Nanobody variants against a Sphingobium DUF3168 protein

The target is a DUF3168 domain-containing protein from Sphingobium.

Target sequence: MDMQQALRHRIRSSHAVAAIAGTKVDWGNRTGLPAVSLIIVSGDLAQHMKGTQALQFARVQADCWAATYAEAKALADAVIAACLPRALVEGVLFRTASATLPRDLGEQTSTVYIHRKQTDLTIRYSLP

Starting nanobody, numbered sequentially along the chain: EVQLVESGGRLVRTGGSLRLSCAASGSTSIIDRMGWFRQAPGKEREVVALINTDGGSTWHADFVKGRFTISRDNAKNTVYLQMNSLKPEDTAVYYCAALGNYSDNRYWGQGTQVTVSS

The two are predicted to dock like this:
């Protein structure tokens, strides 16, 4: 199962994400600035041997990092837009997702060179 | 080291058009995105438009949607901002920026003044 690879590819393929962050969409730590980092927060384990059509869930934290607030906000909006619609990507059928309103983390006045907008994505998917 | 040189800023009337250009030179192989930012007096510098130098993907801020278009020529090291339907609110110093692929560094030009009169 390659939901993580498919989701990364889906986000990287967004024209808006590519324009803002380039190829810097990665699981784990950020790989530059601006960048998107993705972390699995929770999700379902496969429980059935009936094949690949079972609906599965993953909660994915997306952090959108940038040197300015406007870029971080734009990147977060672009990531959400890339993930919400239904789509078939690299053999993974993504259903309509949901996302939390992006929140500002680490945007305290003391260390302001790196802005971070965080959204939690609820990813619903199946493997055809 | 990357150097950026903007040109094309001037005084124009409301409703007018203007084309800004930015030439990048030096160690340009480390750049994978370029763009335009602007700063009006008393305001923070804000992103206007960005372009990926590999695939040419573009992004434009909502406040310029439909009026400004970022583009890049075939030489790969020059970007343009076509500015149409200019408004007095577009008055600012416009800065070219270049961003590296695996770096937090970004490079800035000296800026070019755009003034839109009533």
């Amino acid at each position: 199962m390659d939901m993580q690879q498919a989701l990364r590819h889906r986000i990287r393929s967004s024209h808006a994400v590519a324009a803002i962050a380039g190829t810097k969409v990665d699981w784990g730590n950020r790989t530059g600035l601006p960048a998107v980092s993705l972390i699995i927060v929770s999700g379902d384990l496969a429980q059935h041997m009936k094949g690949t059509q079972a609906l599965q869930f993953a909660r994915v934290q997306a952090d959108c990092w940038a040197a300015t607030y406007a870029e971080a906000k734009a990147l977060a909006d672009a990531v959400i837009a890339a993930c919400l619609p239904r789509a078939l990507v690299e053999g993974v059928l993504f259903r309509t997702a949901s996302a939390t309103l992006p929140r500002d983390l680490g945007e305290q006045t003391s260390t302001v060179y790196i802005h971070r907008k965080q959204t939690d994505l609820t990813i619903r998917y199946s493997l055809p | 080291e990357v150097q950026l040189v903007e040109s094309g800023g001037r005084l124009v009337r409301t409703g007018g058009s203007l084309r800004l250009s930015c030439a990048a030179s030096g160690s340009t192989s480390i750049i994978d995105r370029m763009g335009w930012f602007r700063q009006a007096p008393g305001k923070e510098r804000e992103v206007v438009a960005l372009i990926n130098t590999d695939g040419g993907s573009t992004w434009h801020a909502d406040f310029v949607k439909g009026r400004f278009t970022i583009s890049r020529d075939n030489a790969k090291n020059t970007v343009y901002l076509q500015m149409n339907s200019l408004k007095p609110e577009d008055t600012a110093v416009y800065y070219c920026a270049a961003l590296g692929n695996y770096s937090d560094n970004r490079y800035w030009g000296q800026g070019t003044q755009v003034t839109v009169s009533s």

Every structure here is modeled, and every statement about binding is a prediction drawn from those models, not a measurement.

The first swap, G100R in the nanobody's CDR3, is expected to enhance affinity over the start. The glycine's backbone hydrogen bond to target K24 gives way to a glancing contact, while nanobody Y102 comes to rest against that lysine. Since the arginine itself contributes little contact, the benefit may come from a changed loop shape. This variant becomes the reference, the design on which further swaps are made and judged.

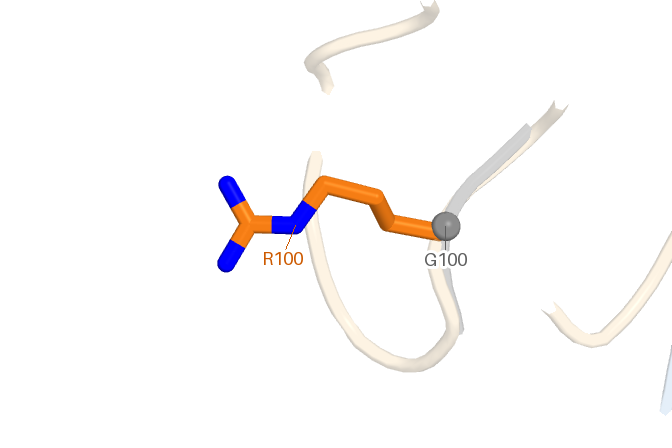
G100R, with no target residue near enough to draw; close-ups show the old side chain in gray, the new in orange and target residues in blue. Each close-up shows one of several predicted models, with close polar atoms joined by dashes; the text counts only contacts that most of the models share.

S57G, in CDR2, brings a large predicted loss. Serine lies against H15 on a target helix, whereas glycine only grazes target H15 and A19. Removing the side chain probably costs packing and may also loosen the loop.

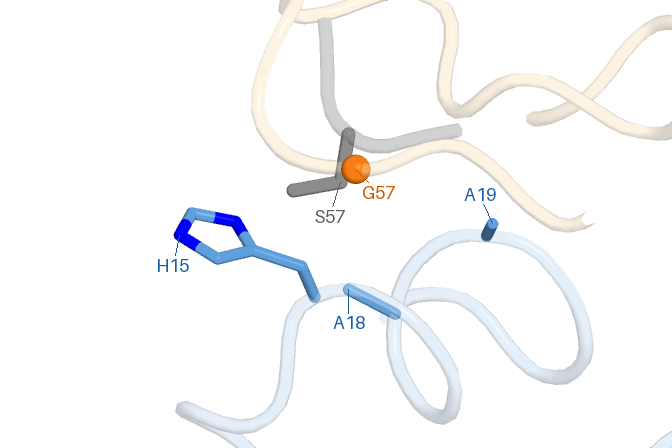
S57G with target H15, A18 and A19.

R106Y, in CDR3, is predicted to diminish binding sharply. Tyrosine contacts target A67 and hydrogen-bonds to target E71, but gives up arginine's salt bridge to that glutamate. Nanobody R33, N52 and Y102 also lose their packing against target A19, A18 and K24, respectively. A neutral hydrogen bond appears to be a poor substitute for the charge pair.

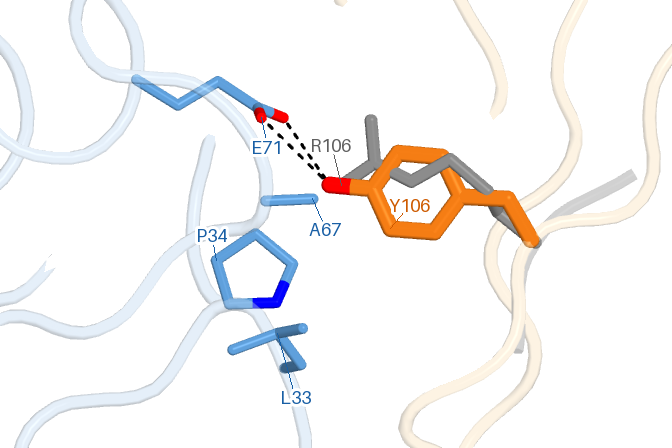
R106Y with target L33, P34, A67 and E71.

For N101R, also in CDR3, the predicted effect is positive. In the reference, the asparagine only brushes target T23 and K24. With arginine, the backbone at this position hydrogen-bonds to K24, although nanobody Y102 no longer leans on that lysine. The new bond may outweigh the lost packing, and G100R/N101R becomes the reference.

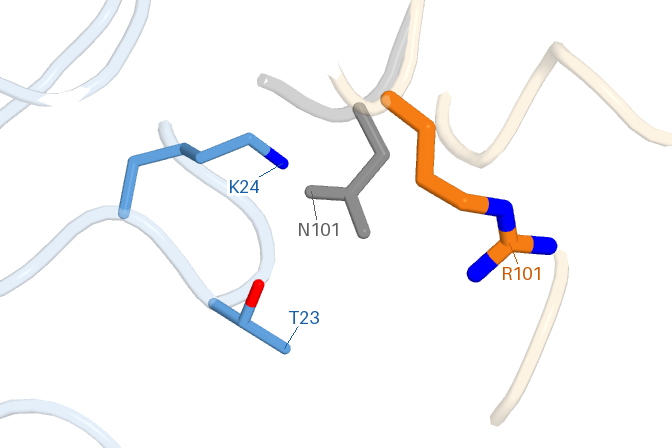
N101R with target T23 and K24.

T28I, in CDR1, leaves predicted affinity about the same and is not kept. Neither residue makes lasting contact with the target. Elsewhere, nanobody D104 gains a hydrogen bond to the backbone of target L33 while nanobody R33 loses touch with target G22, changes that may offset each other.

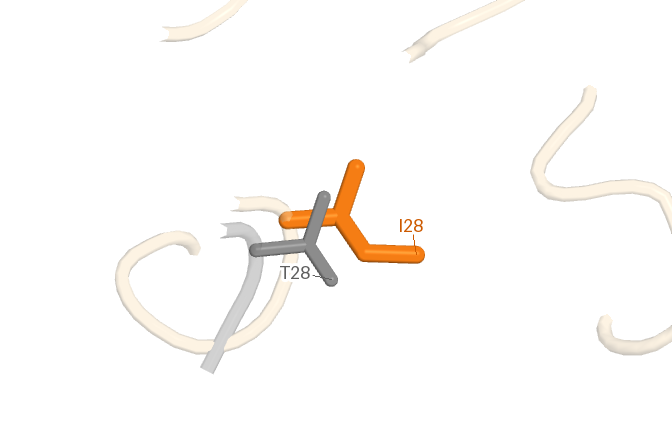
T28I, with no target residue near enough to draw.

N52W, in CDR2, is expected to reduce affinity greatly. The asparagine sits against target A18 and hydrogen-bonds to its backbone. With tryptophan, the nanobody cannot be placed reliably on the target, so its contacts are unknown. The bulky ring plausibly lacks room so close to the helix.

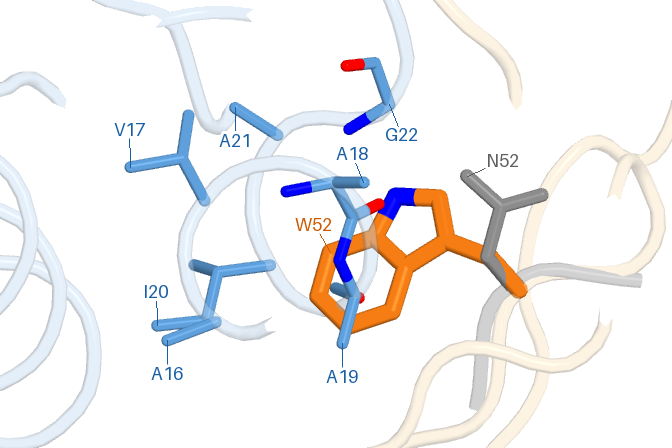
N52W laid onto the reference's pose, with target residues A16 through G22.

G55T, in the same loop, gives a predicted gain. Neither glycine nor threonine engages the target steadily, so the contacts do not explain the result. The swap is carried forward, making G55T/G100R/N101R the reference.

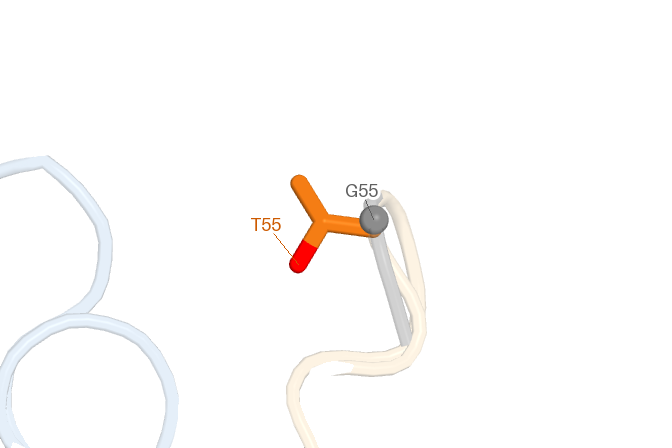
G55T, with no target residue close enough to show.

With N52I, the predicted effect is strongly negative. Isoleucine's side chain cannot reproduce asparagine's hydrogen bond to the backbone of target A18, and no dependable model of the complex emerges. Because isoleucine is far smaller than tryptophan, bulk alone seems unlikely to account for this position's sensitivity.

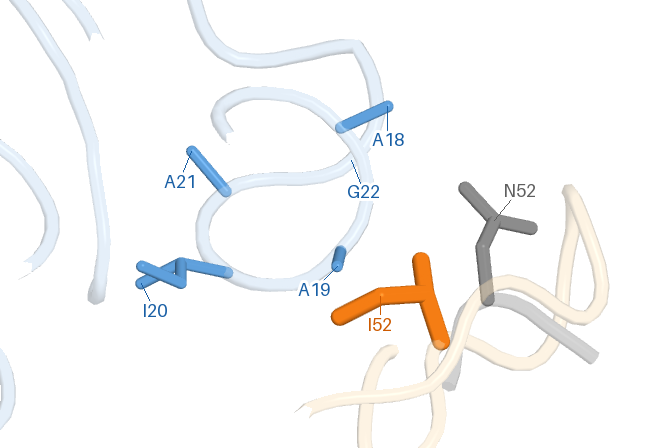
N52I with target residues A18 through G22.

R101K is predicted to be roughly neutral. Lysine preserves both the positive charge and the hydrogen bond from the nanobody's backbone to target K24, which suggests that arginine's guanidinium group is not specifically needed. The reference keeps arginine.

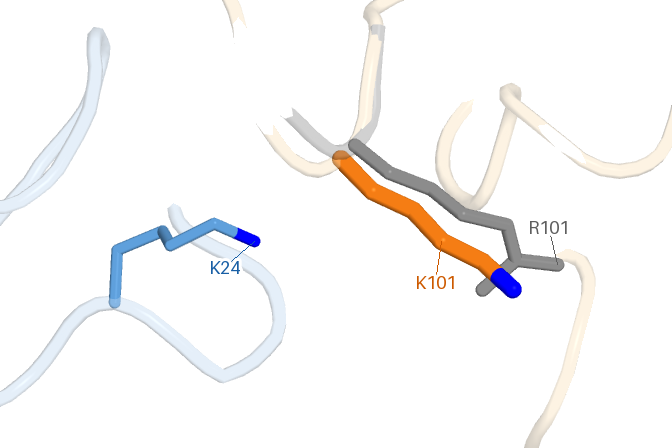
R101K with target K24.

R101Q is predicted to diminish binding. The backbone hydrogen bond to target K24 persists, so that contact cannot explain the difference. Together, the results for asparagine, arginine, lysine and glutamine suggest a preference for a long, positive side chain, though no acidic partner is evident.

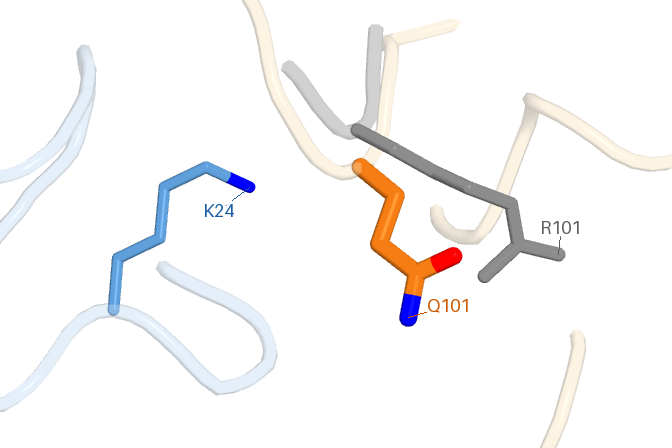
R101Q with target K24.

D32G, in CDR1, carries a large predicted loss. In the reference, the aspartate forms a salt bridge with K24 in a target loop; with glycine, the binding arrangement becomes uncertain. Either the missing charge or the added backbone freedom could be responsible.

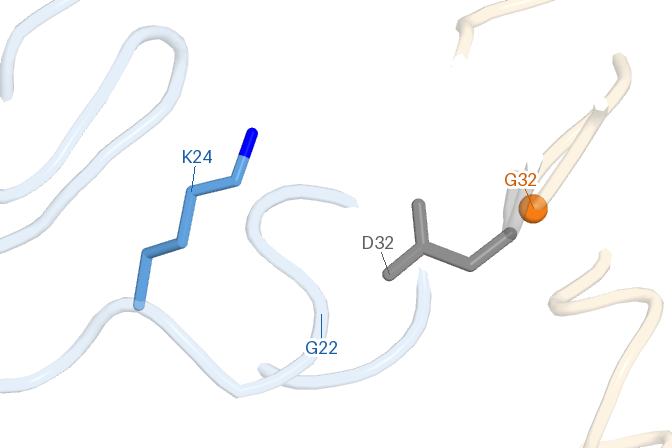
D32G with target G22 and K24.

W59Q, in CDR2, is expected to reduce affinity severely. Tryptophan covers a nonpolar patch formed by the target's helical residues A16, I20 and A74. The glutamine variant yields no trustworthy placement, probably because a smaller, polar side chain cannot replace that broad hydrophobic surface.

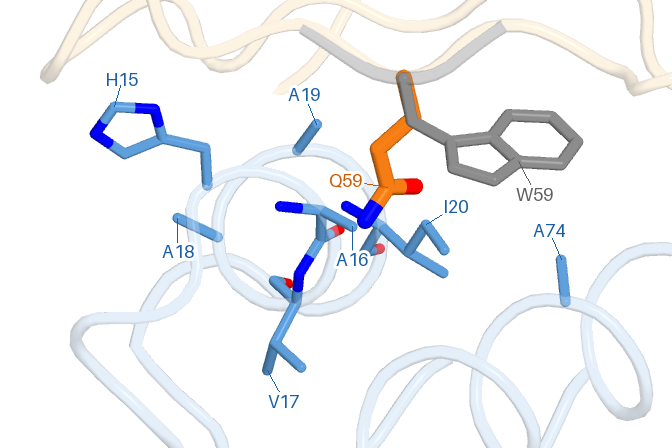
W59Q laid onto the reference's pose, with target residues H15 through I20 and A74.

For N52L, the predicted effect is negative, though less so than for tryptophan or isoleucine. Leucine still rests against target A18 but loses the hydrogen bond to its backbone. It branches at the same carbon as asparagine, which may let it fit where the other two do not. The series suggests that both shape and hydrogen bonding matter.

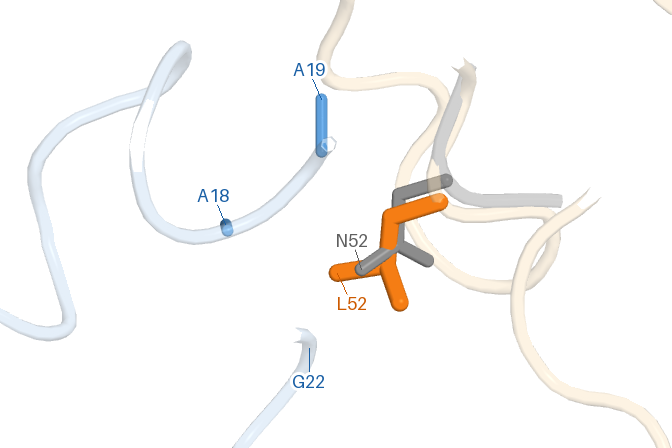
N52L with target A18, A19 and G22.

R33N, in CDR1, is predicted to diminish binding greatly. Arginine stretches across target A19, A21 and G22 and hydrogen-bonds to the backbone of target I20. Asparagine removes a positive charge near target K24, yet leaves the nanobody's position in doubt. Arginine's reach and bonding apparently count for more than any repulsion.

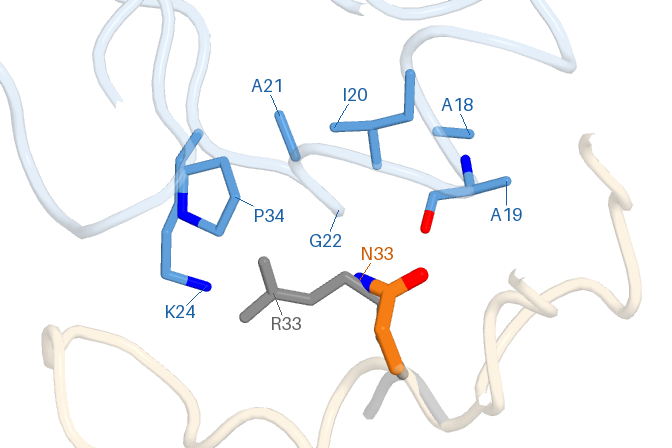
R33N laid onto the reference's pose, with target A18 through G22, K24 and P34.

S57D makes essentially no difference to predicted affinity and is not adopted. Aspartate keeps serine's contact with target H15, adds a hydrogen bond to it and reaches target A18. The cost of stripping water from a carboxylate may cancel these additions. Set beside glycine, this suggests that having a side chain against H15 is what counts.

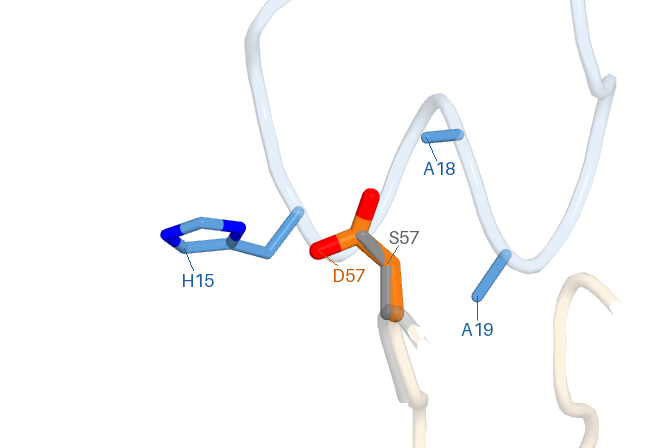
S57D with target H15, A18 and A19.

D104R, in CDR3, has a strongly negative predicted effect. Aspartate forms a salt bridge with target R30 and touches target L33. Arginine contacts target G32 and L33 but sets a positive charge beside R30, and the bridge from nanobody D32 to target K24 also disappears. Turning attraction into repulsion is the likely cause.

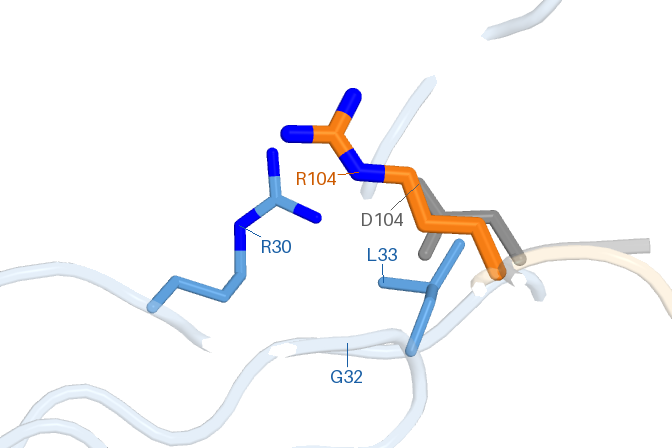
D104R with target R30, G32 and L33.

D32S produces a large predicted loss. Serine gives up the salt bridge to target K24 and holds no stable contact in its place, while nanobody R33 no longer lies near that lysine. Since serine and glycine both fare badly, the lost charge is a likelier explanation than glycine's flexibility.

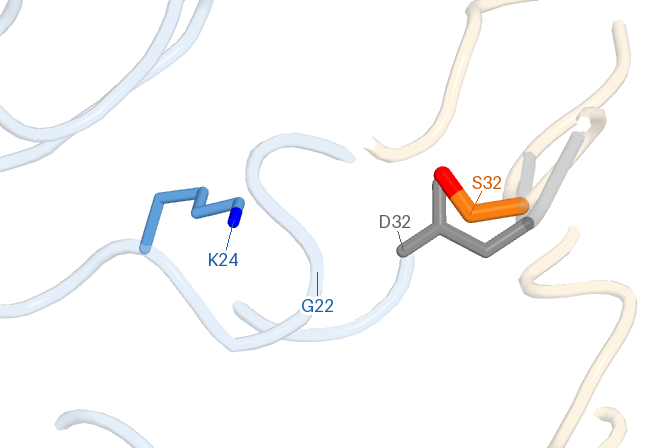
D32S with target G22 and K24.

The best design of the series is G55T/G100R/N101R, with a confidently modeled interface and a large predicted gain over the start.

Its sequence is: EVQLVESGGRLVRTGGSLRLSCAASGSTSIIDRMGWFRQAPGKEREVVALINTDTGSTWHADFVKGRFTISRDNAKNTVYLQMNSLKPEDTAVYYCAALRRYSDNRYWGQGTQVTVSS

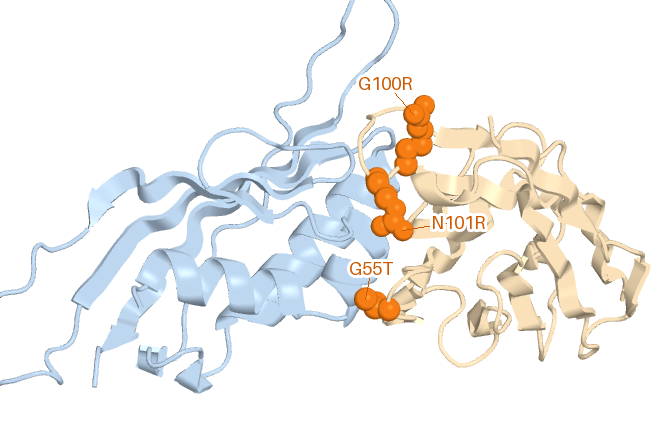
The whole final complex, with the target in pale blue, the nanobody in pale orange and the side chains changed by G55T/G100R/N101R as orange spheres.

Against this target, the predictions favor a binder that meets charge with opposite charge: D32 for target K24, D104 for target R30 and R106 for target E71. Along the target's H15 to A21 helix, they favor a large hydrophobic ring at binder position 59, a small polar side chain such as serine or aspartate at 57, and N52 and R33 to hydrogen-bond with the target's backbone. Nanobody F37, V47, L50 and L99 add packing in the model, but no variant tests them.

The predictions also favor arginine over glycine at binder position 100, arginine or lysine at 101, and threonine over glycine at 55, although direct side-chain contacts explain little of this. They disfavor neutralizing or reversing the salt bridges, putting a hydrophobic residue at 52, shortening R33 or W59, and removing the side chain at 57.